The surface this nanobody covers on its target, a protein tyrosine phosphatase, is formed by helices. Leucines and isoleucines make an oily patch, with polar and acidic side chains along its edge. All structures and binding outcomes here come from computer prediction, and none has been tested at the bench.

Target sequence: MSHIHQQPEARGRTDAFGILVVCTGNICRSPLAERLLQAGLDEASPGAFEVSSAGTFAHSGNPAQPGSLTIAAQLGVGLEDFRARQLEEEHIARADLVLVLARSHRPEVLALSPSALKRTFTLREFARILDHMPLRLQREGTWPGLVAEAYRGRQHAAASVAEHDDVTDPYRLGPGAYDQMTQEMLPSLSTIIEAAVALRAK

Starting nanobody: EVQLVESGGGVVQPGGSLRLSCVASRIVFILRDMAWYRQTPGNQRDWLATIDPLGNTDYADSVKGRFTVSRDNAKNTVYLQMNSLRPEDTALYYCRDETKKYWGQGTLVTVSS

The two are predicted to dock like this:
């Protein structure tokens, strides 16, 4: 028994709960989601969360796209210093929760880290699961416990239309695509932040 | 929990103006569609105006041109500017989080003829 070396948990460098947001390019959807989620979670529970993002086929080193910069400014979060990065296994290993912005991103995450299965959800799926979760679980649990319950409850929250789990990629499309992206993304982000307000504890 | 607190109601003469405020208790406000409703005794609550997180607005025909909804995300506040008030605008006015269906407690507006 005693010969197994003890390692910190894969994400144990801080006590903060790590959330990784994943899209394709890491320039439109996930940068905005990262900064909005971080800002809201910081207000709910300062220092308790660390939100980051990456792309499955990223425009590494590029700033966020102008449409996302405009929306970030309108919503009062900073995005000007953001730089895109390619999703790597180490990013997944450091995360306690992985939120992909489209169903097609999930297999790409799992290809890099199969052990992430039980903590990887689409953003919209995860928010929908939280909406159906008993209130006392949201008030009295921990965030790792909440994620475990979300995995167990996944089949209760199946979307009636599969496309309801995707956030529109507005890249190289007009302002209407950015409107669609925000209509699909912002309610889910607000649900996650509200769960952190309700839980209070981590 | 998110709480919505309306204020700014009162008594005003016909033709007058009032500005209602609704303060949300949490930063989640900036991500929510917000709306104003009103209710007279014995009736259902009537929708008046909606404003989304990006500031896009929509109005009921009955108030279009007289009422303006706006938001200040830095203050977690949504406003309803009501101009050219008439006795039929007398009602209890509610702020609502349209995303989560949460209601405020209401603020009374009385327009006396």
């Amino acid at each position: 028994m005693s010969h197994i070396h003890q390692q910190p948990e894969a994400r144990g460098r801080t006590d903060a709960f790590g959330i990784l947001v994943v899209c394709t390019g890491n320039i439109c959807r996930s940068p905005l989601a990262e900064r909005l989620l971080q800002a809201g979670l910081d207000e709910a529970s300062p220092g308790a969360f660390e939100v980051s993002s990456a792309g499955t086929f990223a425009h590494s080193g590029n700033p966020a796209q102008p449409g996302s910069l405009t929306i970030a400014a309108q919503l009062g979060v900073g995005l000007e210093d953001f730089r895109a990065r390619q999703l790597e296994e180490e990013h997944i290993a450091r995360a306690d929760l992985v939120l992909v912005l489209a169903r097609s991103h999930r297999p790409e995450v799992l290809a890099l880290s199969p052990s992430a299965l039980k903590r990887t959800f689409t953003l919209r799926e995860f928010a929908r699961i939280l909406d159906h979760m008993p209130l006392r679980l949201q008030r009295e649990g921990t965030w790792p416990g909440l994620v475990a319950e979300a995995y167990r409850g996944r089949q209760h929250a199946a979307a009636s239309v599969a496309e309801h789990d995707d956030v529109t990629d507005p890249y190289r499309l007009g302002p209407g695509a950015y409107d669609q992206m925000t209509q699909e993304m912002l309610p889910s982000l607000s649900t996650i932040i509200e769960a952190a307000v309700a839980l209070r504890a981590k | 929990e998110v709480q919505l607190v309306e204020s700014g109601g009162g008594v005003v003469q016909p033709g007058g103006s009032l500005r209602l405020s609704c303060v949300a208790s949490r930063i989640v406000f900036i991500l929510r569609d917000m709306a104003w409703y009103r209710q007279t005794p014995g009736n259902q609550r009537d929708w008046l105006a909606t404003i989304d997180p990006l500031g896009n607005t929509d109005y009921a025909d009955s108030v279009k041109g007289r009422f303006t909804v706006s938001r200040d995300n830095a203050k977690n506040t949504v406003y309803l500017q009501m101009n050219s008030l008439r006795p039929e605008d007398t009602a209890l006015y509610y702020c609502r989080d349209e995303t989560k269906k949460y209601w405020g407690q209401g603020t009374l507006v009385t327009v006396s003829s």

Residues are numbered sequentially along each chain, not by an antibody scheme. Every mutation is in the binder, and each variant is built on and compared with the template, the best design so far.

The first variant, L31H in CDR1, is predicted to impair binding severely. The binder's Leu31 rests against the target's Leu36, Leu186, Leu189 and Ser190, whereas the histidine version finds no reliable placement. A polar ring probably sits badly among these leucines.

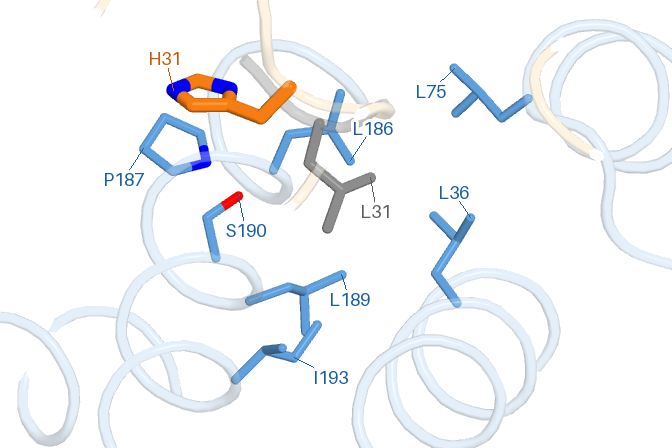
L31H near the target's Leu36, Leu186, Leu189 and Ser190, with the old side chain gray, the new one orange and target residues blue. Here and below, any dashes link polar atoms that lie close in one sampled model; only those that persist from model to model count as bonds in the text.

I30F/Y102T is predicted to improve binding and becomes the template. In CDR1, Ile30 only grazes the target's Leu75, while Phe30 lies against its Gly40, where the absent side chain leaves room for a ring. In CDR3, Thr102 gives up the tyrosine's hydrogen bond to target Glu194. The binder also shifts, bringing its Val28 against the target's Glu43 and Ala44, so the gain cannot be assigned to either mutation.

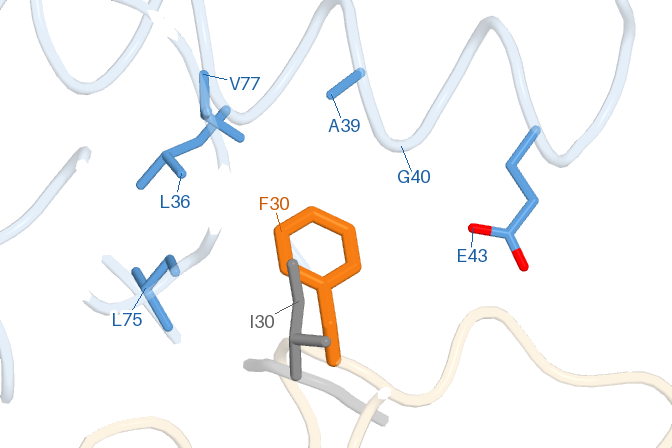
I30F beside the target's Gly40 and Leu75.

With V28A/P53I, predicted binding is greatly impaired. The smaller Ala28 keeps target Ile193 but loses Glu43, Ala44 and a backbone hydrogen bond to Glu194. In CDR2, Ile53 adds target Leu75 to the proline's contact with Leu186, but the binder's Leu54 loses Leu75. Either mutation could be responsible.

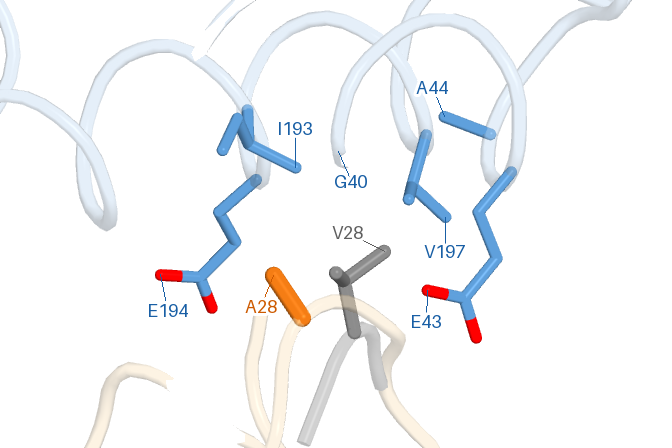
V28A with the target's Glu43, Ala44, Ile193 and Glu194.

F29L is predicted to impair binding, although neither side chain makes lasting contact with the target. The binder's Val28 loses its backbone hydrogen bond to target Glu194, hinting that Phe29 helps shape CDR1.

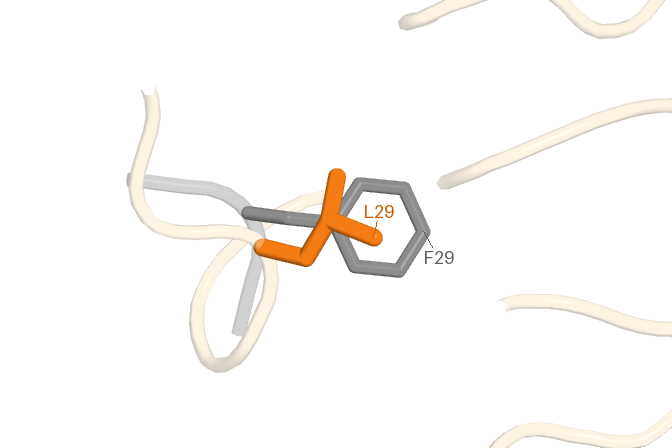
F29L, with no target residue near enough to show.

V28P improves predicted binding and is carried forward. Pro28 lets go of the target's Glu43 and Ala44 and nestles against Ser190, Ile193 and Glu194. The binder's Leu31 regains target Leu189, and its Arg32 gains a hydrogen bond to the backbone of Ser190. Proline restricts the backbone and may hold the loop in a shape that fits this helix.

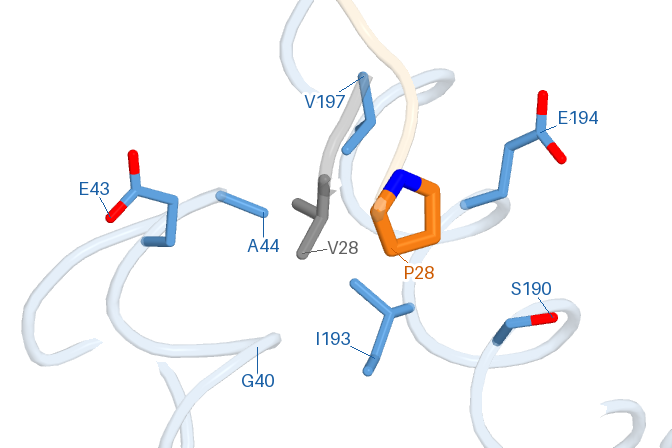
V28P with the target's Ser190, Ile193 and Glu194.

P53R/T99S is predicted to impair binding sharply. Arg53 still touches target Leu186 but brings a charge to an oily spot. In CDR3, Ser99 lacks threonine's methyl group and loses contact with target Pro187. The binder's Arg32 also loosens its hold on target Ser190, and the two mutations' effects cannot be separated.

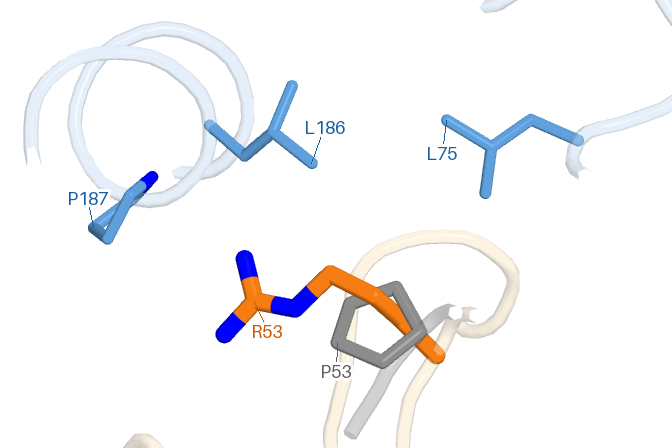
P53R near the target's Leu75, Leu186 and Pro187.

For I27F in CDR1, the prediction is heavily impaired binding. Old and new side chains both merely brush target Glu194, so the contacts do not explain the result.

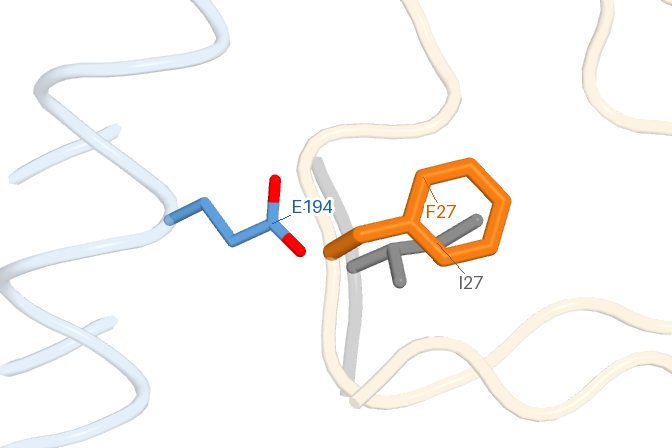
I27F near the target's Glu194.

F30S is predicted to leave binding essentially unchanged, and the template stays. Ser30 loses the ring's contact with target Gly40 and only skims Leu75. In this template, the aromatic ring appears dispensable.

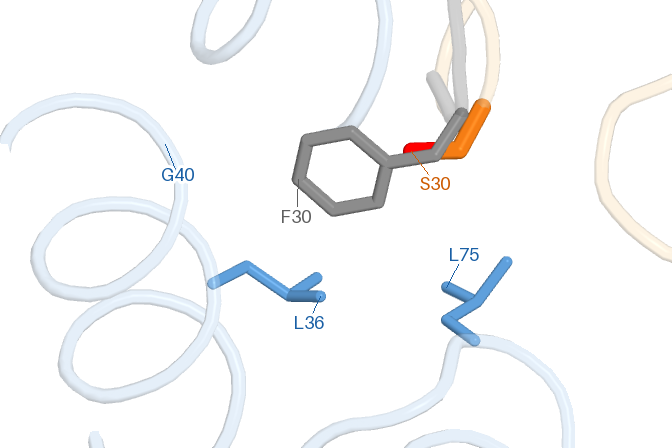
F30S with the target's Leu36, Gly40 and Leu75.

R32Q/L54I is predicted to impair binding substantially. Arg32, in CDR1, hydrogen bonds to the side chain and backbone of target Ser190 and forms a salt bridge with Glu194. Neutral Gln32 retains only the side-chain bond. In CDR2, Ile54 touches the target's Gln74 and Leu75 just as leucine does. The thinner polar network is a plausible cause, though isoleucine's different branching may also matter.

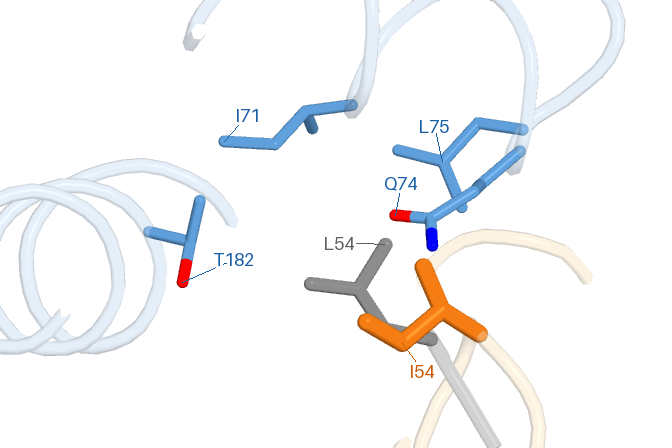
L54I beside the target's Ile71, Gln74 and Leu75.

L31Y impairs predicted binding. Tyr31 leaves the target's Leu186 and Leu189, lying instead along Ser190, Ile193 and Glu194 and hydrogen bonding to the glutamate. The binder shifts, and its Phe30 moves onto the leucine patch. Tyrosine may be too bulky and polar for leucine's seat, and the new bond does not compensate.

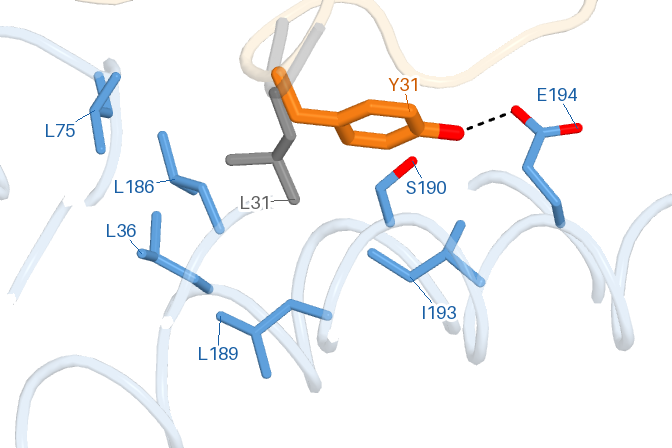
L31Y among the target's Leu186, Leu189, Ser190, Ile193 and Glu194.

R32H/T99R makes no appreciable difference to predicted binding and is not kept. His32 hydrogen bonds to the target's Ser190 and Glu194 but loses the salt bridge. Arg99 supplies its own bridge to Glu194, along with hydrogen bonds to Ser190, Thr191 and the Pro187 backbone. The binder's Lys100 also switches from target Asp131 to Glu194. Positive charge from CDR3 may replace what CDR1 gives up.

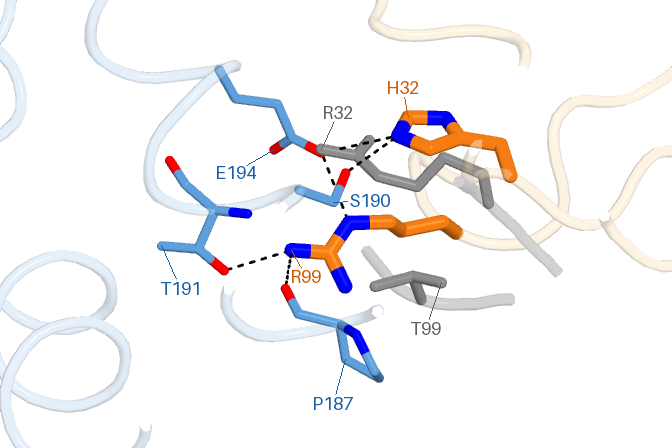
R32H/T99R with the target's Pro187, Ser190, Thr191 and Glu194.

L54Q is predicted to impair binding drastically. Leu54 leans on the target's Gln74 and Leu75, whereas Gln54 hardly reaches Leu75. The binder moves, and its Arg32 loses its hydrogen bonds to target Ser190. As glutamine is similar in size but polar, hydrophobic packing here probably steadies the whole interface.

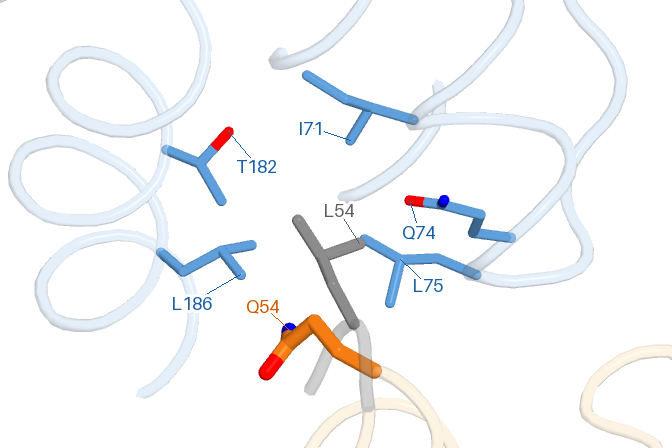
L54Q near the target's Ile71, Gln74 and Leu75.

R26K/P53I also greatly impairs predicted binding. In the template, Arg26 of CDR1 lightly touches the target's Glu194 and Val197, and Pro53 meets Leu186. The variant has no dependable placement from which to read contacts. Ile53 has now appeared twice with poor results, which casts suspicion on it without isolating it.

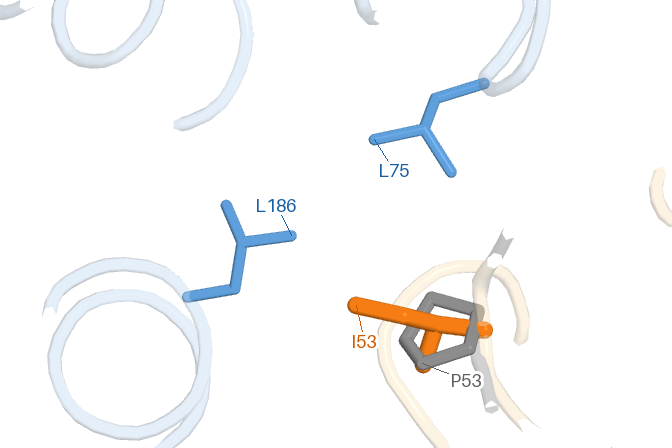
P53I with the target's Leu75 and Leu186.

R32L is predicted to impair binding. Leucine can form neither arginine's hydrogen bonds nor its salt bridge, and makes only glancing contact with the target's Ser190 and Glu194. This lone mutation supports the idea that the position needs a polar side chain.

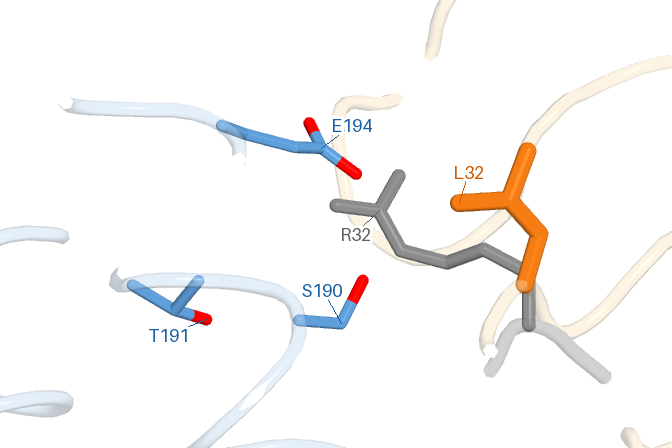
R32L beside the target's Ser190, Thr191 and Glu194.

G55D/T102Y is predicted to improve binding and becomes the template. Position 55 in CDR2 has no sustained target contact as either glycine or aspartate. The restored Tyr102 reaches target Glu194, which threonine does not, packing against it and hydrogen bonding to it. That offers a likely explanation, but an indirect contribution from Asp55 remains possible.

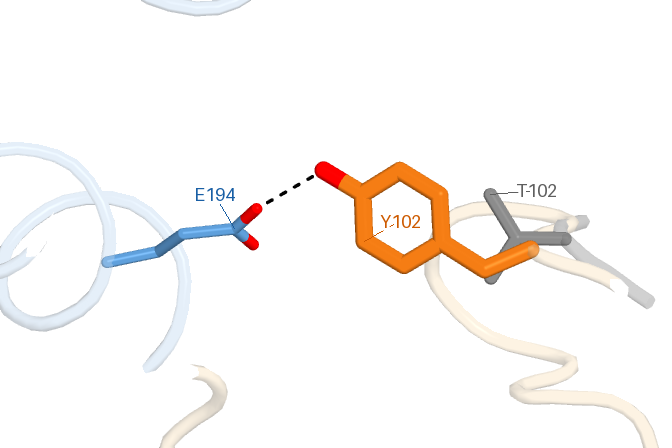
T102Y next to the target's Glu194.

With I27F/P53Y, binding is predicted to be severely impaired. Phe27 now presses against target Glu194. Tyr53 extends beyond the proline's partner, Leu186, to touch the target's Leu75 and hydrogen bond to Thr182. These added contacts do not explain the loss, and since I27F is harmful alone in an earlier template, the tyrosine's role is uncertain.

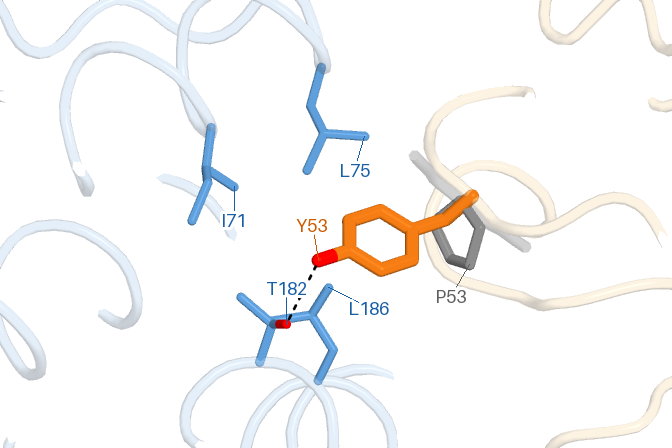
P53Y with the target's Leu75, Thr182 and Leu186.

L31Y/L54K is predicted to impair binding profoundly. Tyr31 touches the target's Leu186, Pro187 and Ser190 but loses Leu189, while Lys54 abandons Gln74 and Leu75 for a salt bridge with Asp179. The binder shifts, breaking the hydrogen bonds from its Arg32 to target Ser190. The new charge pair seems a poor exchange for the leucines' packing.

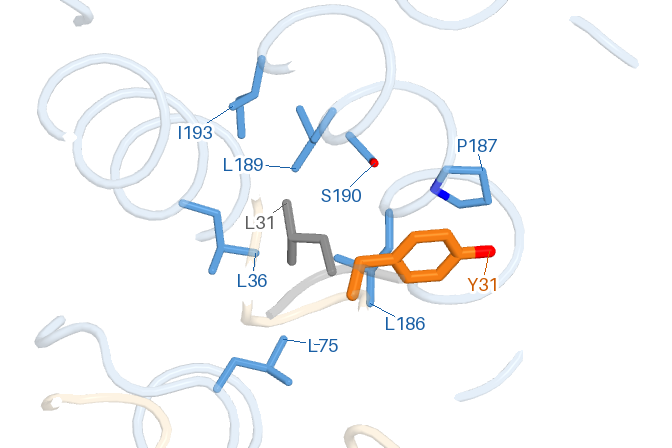
L31Y near the target's Leu186, Pro187, Leu189 and Ser190.

The best design overall is the template established by G55D/T102Y. It differs from the start by V28P/I30F/G55D, has a confidently modelled interface and is predicted to bind far better.

Final nanobody: EVQLVESGGGVVQPGGSLRLSCVASRIPFFLRDMAWYRQTPGNQRDWLATIDPLDNTDYADSVKGRFTVSRDNAKNTVYLQMNSLRPEDTALYYCRDETKKYWGQGTLVTVSS

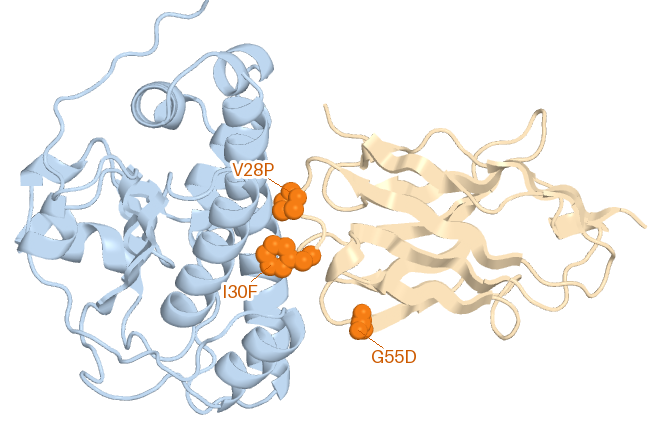
The final complex, with the target pale blue, the binder pale orange and side chains that differ from the start as orange spheres.

Against this target, the predictions favor hydrophobic anchors with polar contacts alongside. The anchors are the binder's Leu31, on the target's Leu186, Leu189 and Ser190, and its Leu54, on Gln74 and Leu75. Proline at binder position 28 suits the helix around target Ile193. Pro53 is also worth retaining, though its replacements are only tested alongside other mutations.

At the polar edge, the predictions favor hydrogen bond donors and positive charge facing the target's Ser190 and Glu194. The binder's Arg32 provides both, Tyr102 adds a bond to Glu194, and Lys100 pairs with target Asp131. Binder position 30 tolerates either phenylalanine or serine.

The changes to avoid are polar or aromatic replacements for Leu31, polar ones for Leu54, and an oily side chain in place of Arg32. Ile27 and Phe29 are also best left alone, since changing them impairs predicted binding even though they have little or no contact with the target.